Substitutions in a nanobody against a DUF1311 domain-containing protein

The target was a DUF1311 domain-containing protein from Alcaligenaceae.

Target sequence: MKNFYVLLVLPALLSPKLSHAQMYSGEYQQCNQAISTIDIIECVGKLTKKWDTRLNQAYKDLMERSNDAQKASLKTSQRLWIQYRDANCGFYADADGTISRIQASECLRHMTMQRSCEMEAANRGEGGPEPGCE

Starting nanobody, numbered sequentially along its chain: QVQLQESGGGLVQAGGSLRLSCAASGRTSEIYEAGWFRQAPGKEREFVAAIFWDDGSTNYADSVKGRFTISRDNAKNTVYLQMNSLKPEDTAVYYCAALVEESRFQYSRYWGQGTQVTVSS

The two are predicted to dock like this:
């Protein structure tokens, strides 16, 4: 089998559809087809709202199953993550030109997606399949 | 939370000019970007022009560059579209749109009701 086995490993590792680790990849591409900045940013904003809803649900679920020490750690980490997110995406927003506005919006979507997936994985625990956050 | 009211549409002969206005009310301090879209009969709505609220930078569709100018008046919370050298293909309902920052880096788009522009040949 010439085989196919080696090729399966390669495509799985190299597939562009695997990457949620990079800005501008995956679901963002559906927004990239719009012509105007207003349309692109609004499209990205809808995706961010979807991830924000998932994040809030994952946070609630994780808090409900956590002991008191874990609850304190989760509250602290989420507050720090929000501050980090705002500073990180502010870096993109502070650049010159219209691209900076798209970059800041996509930064927010991407970071919110990643954080949602982290919390959903924590809810799933050890030994489950990889998170569906590709 | 933001309301947009267009005005200034009408009938004009080819080669003529019109100026559209879009007055914003409500939470206008949260407007990030405003602009104009248009929809001709039987066609999809298309982008025309936009202006950023903070630095005044502008973008135009290729079909209107050099003929249309977007501007704003901060004191009146109003966006204008000066349309010169009008062509019959500019005939459309023109919609004002505003992008409002609901929270940091999160935006919602609001529409006006539209104003008719008709360019006769």
């Amino acid at each position: 089998m010439k085989n196919f086995y080696v090729l399966l490993v390669l495509p799985a590792l190299l597939s562009p559809k695997l990457s949620h680790a990079q800005m501008y990849s995956g679901e963002y591409q559906q927004c990239n087809q719009a012509i105007s900045t207003i349309d692109i940013i609004e499209c990205v904003g809808k995706l961010t709202k979807k991830w924000d809803t998932r994040l809030n649900q994952a946070y609630k679920d994780l808090m409900e199953r956590s002991n008191d020490a874990q609850k304190a750690s989760l509250k602290t980490s989420q507050r720090l993550w929000i501050q980090y997110r705002d500073a990180n995406c502010g870096f993109y927003a502070d650049a010159d030109g219209t691209i900076s506005r798209i970059q800041a919006s996509e930064c927010l979507r991407h970071m919110t997606m990643q954080r949602s997936c982290e919390m959903e994985a924590a809810n799933r625990g050890e030994g489950g399949p990889e998170p569906g956050c590709e | 939370q933001v309301q947009l009211q267009e005005s200034g549409g009408g009938l004009v002969q080819a080669g003529g000019s019109l100026r559209l206005s879009c007055a914003a009310s409500g939470r206008t301090s949260e407007i990030y970007e405003a602009g104009w879209f248009r929809q001709a009969p039987g066609k999809e709505r298309e982008f025309v022009a936009a202006i950023f609220w903070d630095d005044g930078s502008t973008n135009y569709a290729d079909s209107v560059k050099g003929r249309f100018t977007i501007s704003r008046d901060n004191a009146k919370n109003t966006v204008y579209l000066q349309m010169n050298s009008l062509k019959p293909e500019d005939t459309a309902v023109y919609y004002c749109a505003a992008l409002v920052e609901e929270s940091r880096f999160q935006y919602s788009r609001y529409w006006g009701q539209g104003t008719q522009v008709t360019v006769s040949s």

All structures and outcomes described here are computed predictions that have not been tested experimentally.

1. R109V replaced a binder CDR3 arginine that contacted target I38, formed salt bridges with D39 and E42, and lay near the like-charged K46. The design was predicted to bind more tightly and became the current lead. V109 still touched target I38 and E42, probably preserving packing without the repulsion. Contacts also shifted elsewhere: binder R45 paired with target E42, while binder Y32 lost its hydrogen bond to target R101.

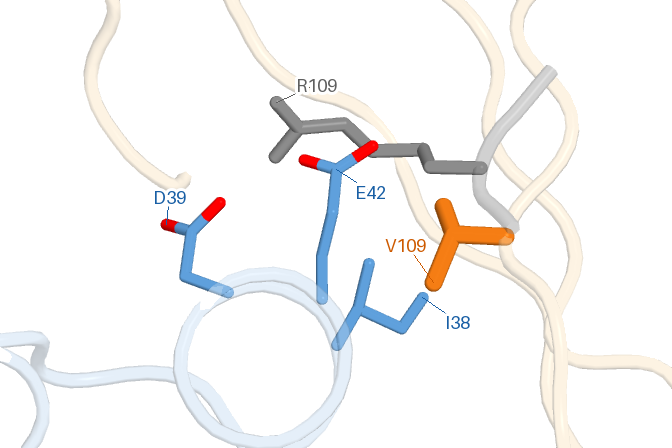
R109V beside target I38, D39 and E42, with the old side chain gray, the new one orange and target residues blue. Only one of the repeated predictions is pictured each time, with dashes for its possible hydrogen bonds; the text follows the consensus of the predictions, so the two can differ.

2. Y107D exchanged a CDR3 tyrosine resting against target R101. Predicted binding was essentially unchanged, and the current lead was retained. D107 formed a salt bridge with target R101 while binder D54 lost its own, so the effects may have cancelled.

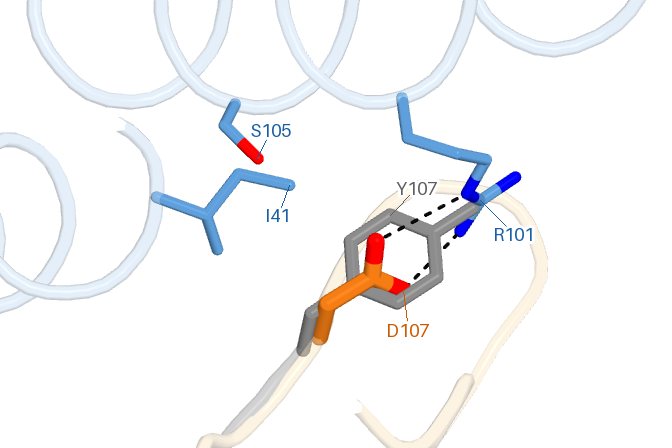
Y107D with target I41, R101 and S105.

3. D54Q neutralized a CDR2 aspartate that was salt-bridged to target R101. Computed affinity declined from that of the current lead. Q54 only grazed the arginine, suggesting that a neutral amide could not replace the charge pairing.

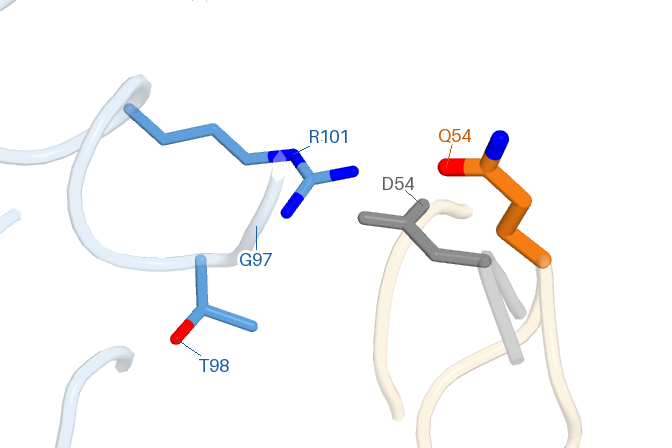
D54Q with target G97, T98 and R101.

4. Y107W enlarged the CDR3 ring lying against target R101. Modelled engagement of the target weakened. W107 kept that contact and also reached target A104, so the contacts did not explain the decline.

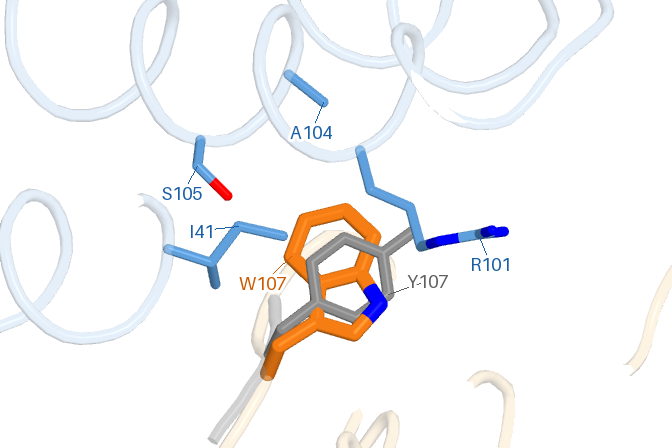
Y107W with target I41, R101, A104 and S105.

5. R104L replaced a CDR3 arginine paired with target D94. The design underperformed the current lead in predicted binding. L104 touched target D86 instead, and binder W111 lost contact with target E42. New packing by binder residues 105 to 107 apparently did not make up for the lost salt bridge.

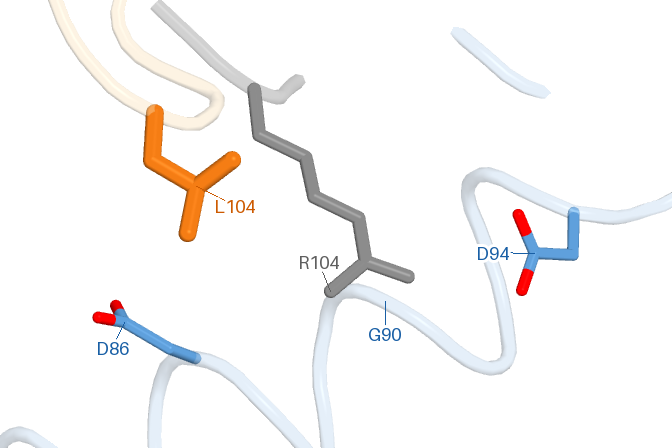
R104L with target D86, G90 and D94.

6. V109T introduced a hydroxyl where the CDR3 valine met target I38 and E42. The substitution was predicted to be detrimental to binding. T109 retained only the I38 contact. Because the two side chains are similar in shape, the position probably favored a nonpolar surface.

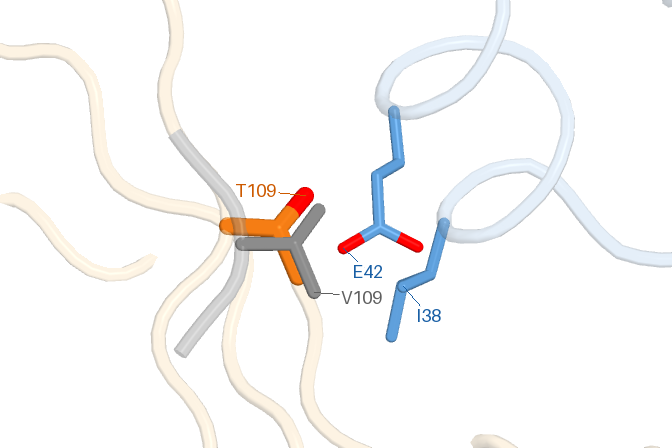
V109T with target I38 and E42.

7. Y32I/E33F/A34L/F105L altered CDR1 and CDR3. In CDR1, Y32 had touched target R101, E33 had met target T37 and I38, and A34 had brushed I38. In CDR3, F105 had covered target D86, C89, G90, A93 and L108. The design was predicted to bind far more loosely than the current lead. It could not be placed reliably on the target, and no single substitution could be blamed.

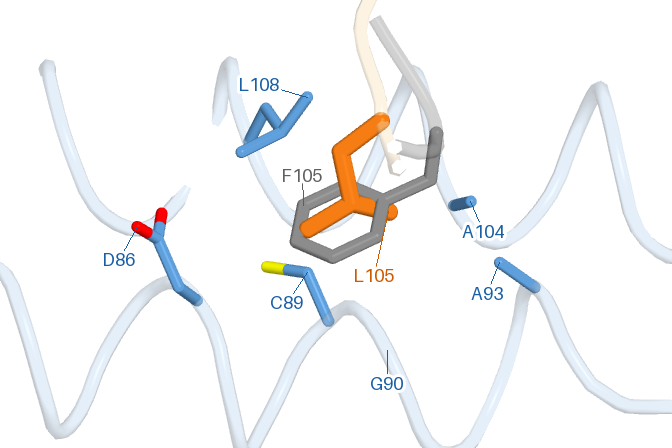
F105L with target D86, C89, G90, A93 and L108.

8. F105I put a branched aliphatic residue in place of the CDR3 ring spanning target D86, C89, G90, A93 and L108. Predicted binding improved, and this design became the current lead. I105 kept only the contacts with target D86, C89 and L108. It may have fitted this helical surface more comfortably, although the contacts alone did not explain the gain.

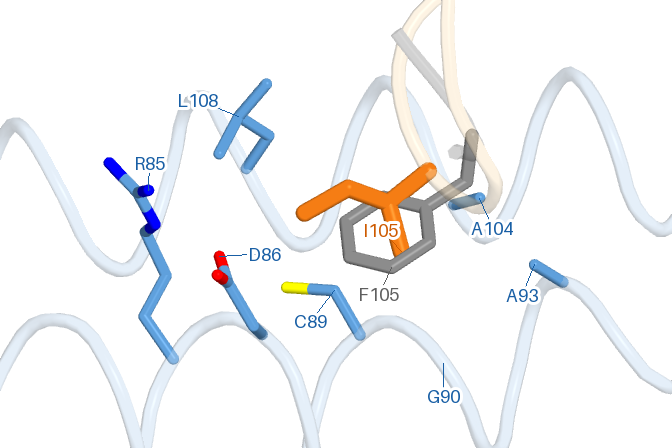
F105I with target D86, C89, G90, A93 and L108.

9. Y32M/A97R/L99K/I105L changed a CDR1 contact with target R101 and CDR3 contacts with target I38 (from A97), I41 (from L99), and D86, C89 and L108 (from I105). Computed affinity fell far below that of the current lead, and no dependable binding geometry emerged. Placing charges against the target's isoleucines may have been costly, but the substitutions were not tested separately.

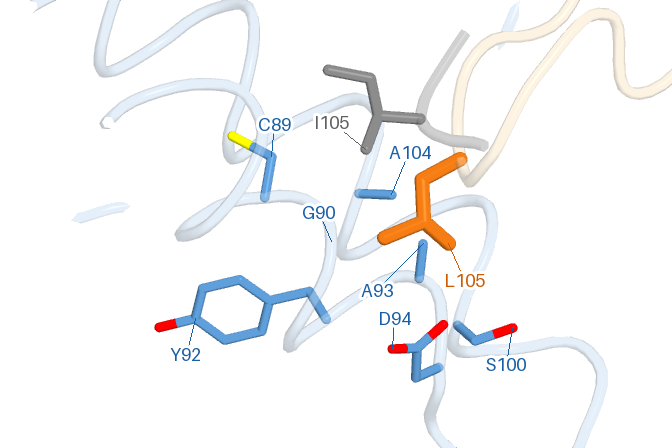
I105L, superimposed on the earlier design's pose, with target C89, G90, A93 and A104.

10. S108E added an acid at a CDR3 position with no persistent target contact. Modelled engagement stayed about the same, and the substitution was not kept. E108 formed a salt bridge with target K49, perhaps too exposed to water to contribute much.

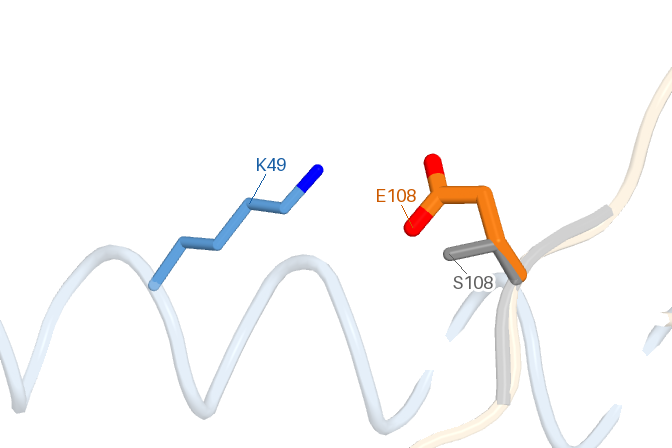
S108E with target K49.

11. L99Y placed an aromatic ring where a CDR3 leucine touched target I41. The design greatly underperformed the current lead in predicted binding. Its position on the target was uncertain, so new contacts could not be assigned. Tyrosine was plausibly too bulky or polar for this site.

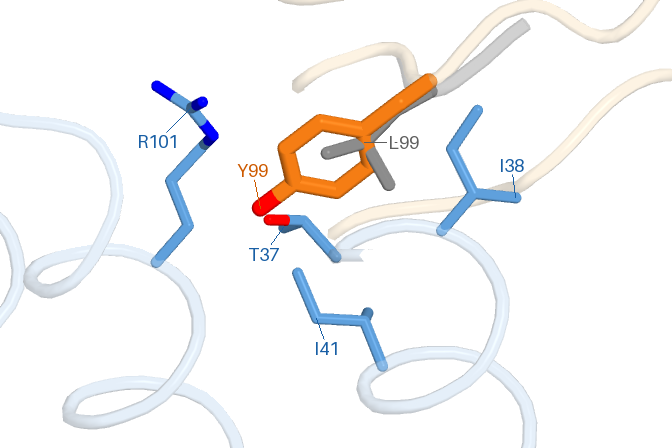
L99Y with target T37, I38, I41 and R101.

12. A34W/D54T/Y107Q/V109H spanned all three CDRs. Binder A34 had grazed target I38, D54 had touched target T98 and paired with R101, Y107 had also met R101, and V109 had contacted target I38 and E42. The combination was predicted to be strongly detrimental to binding. Without a trustworthy bound structure, the individual effects remained unresolved.

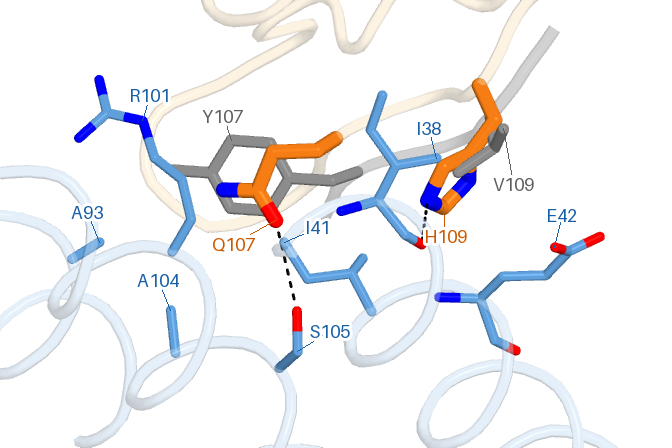
Y107Q/V109H with target I38, I41, E42 and R101.

13. Y107D again replaced the tyrosine against target R101, now in a binder carrying I105. The design was predicted to bind about as tightly as the current lead, which was retained. D107 again took over the salt bridge to target R101 from binder D54, apparently an even trade despite added contacts from binder L99 and E101.

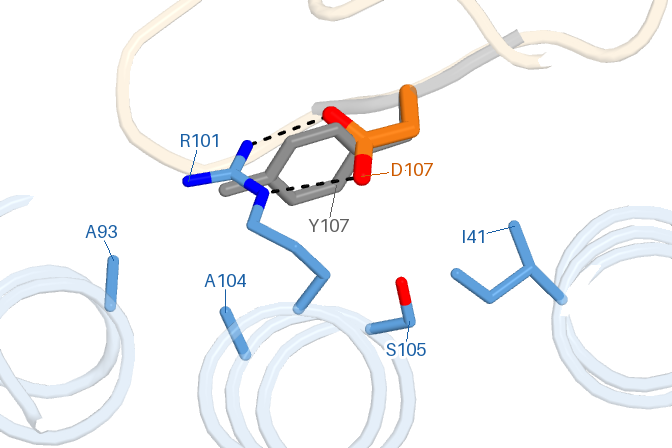
Y107D with target I41, A93, R101, A104 and S105.

14. F52T replaced a CDR2 phenylalanine lying against target T98. Predicted binding was little changed, and the substitution was not carried forward. T52 scarcely reached T98, and binder E33 lost contact with target T37, suggesting that neither contact was essential.

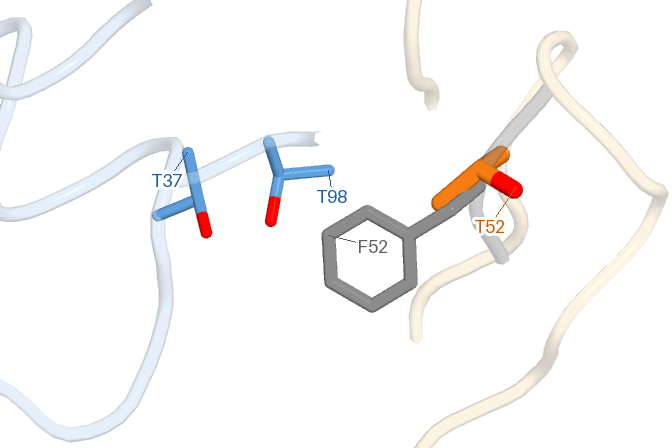
F52T with target T37 and T98.

15. F52I/E101Q/Q106R/Y107D combined CDR2 and CDR3 substitutions. Binder F52 had touched target T98, E101 had lacked a stable partner, Q106 had brushed target L108, and Y107 had rested on target R101. Computed affinity improved, making this design the current lead. I52 kept the T98 contact, and R106 packed against target L108 despite the nearby positive charge of target R85. Binder Q101 and D107 both contacted target R101, with D107 replacing D54 in the salt bridge. Since Y107D alone had been neutral, the gain probably required at least one other substitution, though none could be credited individually.

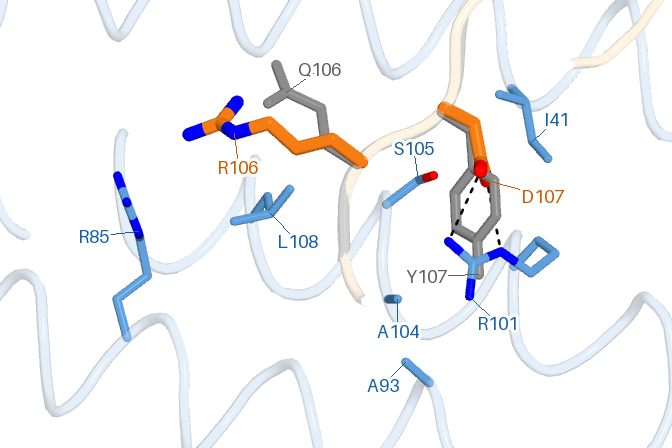
Q106R/Y107D with target R85, R101 and L108.

16. A97I/R104F/I105L/D107S changed CDR3 alone. Binder A97 had touched target I38, and I105 had met target D86, C89 and L108. R104 had contacted target G90, paired with D94 and made a backbone hydrogen bond to R101, the salt-bridge partner of binder D107. Modelled engagement weakened sharply, and no reliable complex was obtained. Removing the charge pairs may have contributed, but the cause was not isolated.

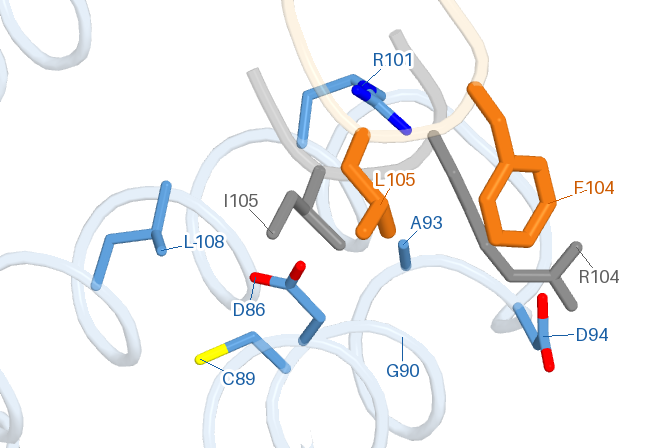
R104F/I105L, superimposed on the earlier design's pose, with target D86, C89, D94, R101 and L108.

Design 15 was the best overall, carrying F52I/E101Q/F105I/Q106R/Y107D/R109V. It was predicted to bind far better than the starting nanobody, and its interface was modelled with confidence.

Final sequence: QVQLQESGGGLVQAGGSLRLSCAASGRTSEIYEAGWFRQAPGKEREFVAAIIWDDGSTNYADSVKGRFTISRDNAKNTVYLQMNSLKPEDTAVYYCAALVQESRIRDSVYWGQGTQVTVSS

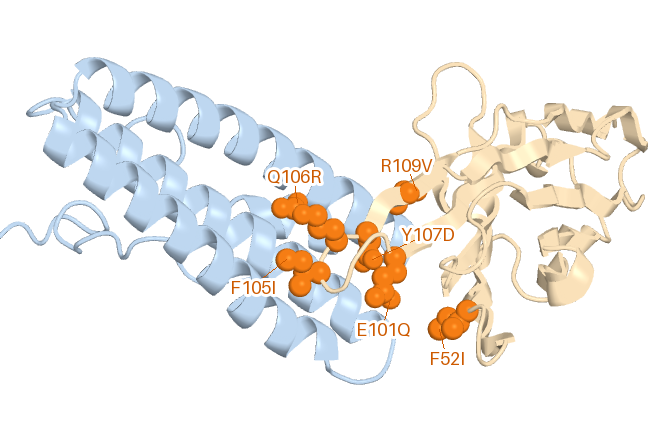
The final complex, with the target pale blue, the binder pale orange and side chains differing from the start shown as orange spheres.

The predictions favored aliphatic CDR3 side chains of modest size against the target's helices: valine at binder position 109 against target I38 and E42, leucine at 99 against T37, I38 and I41, and isoleucine at 105 against D86, C89 and L108. Binder A97 and framework residues F37, R45, F47 and W111 also contacted the target between I35 and E42, although none was varied alone.

They also favored arginine at binder position 104 for target D94, and an aspartate, at 54 or 107, paired with target R101. Binder I52, Q101 and R106 were supported only as a group with D107. Extra contacts did not guarantee better predicted binding, as the salt bridge to target K49 showed.

The predictions argued against tyrosine at binder position 99, tryptophan at 107, threonine at 109, and removing the charged partner of target D94 or R101 without a replacement. Every design that enlarged binder A34 or A97 near target I38, or placed leucine at 105, fared far worse, but always alongside other substitutions.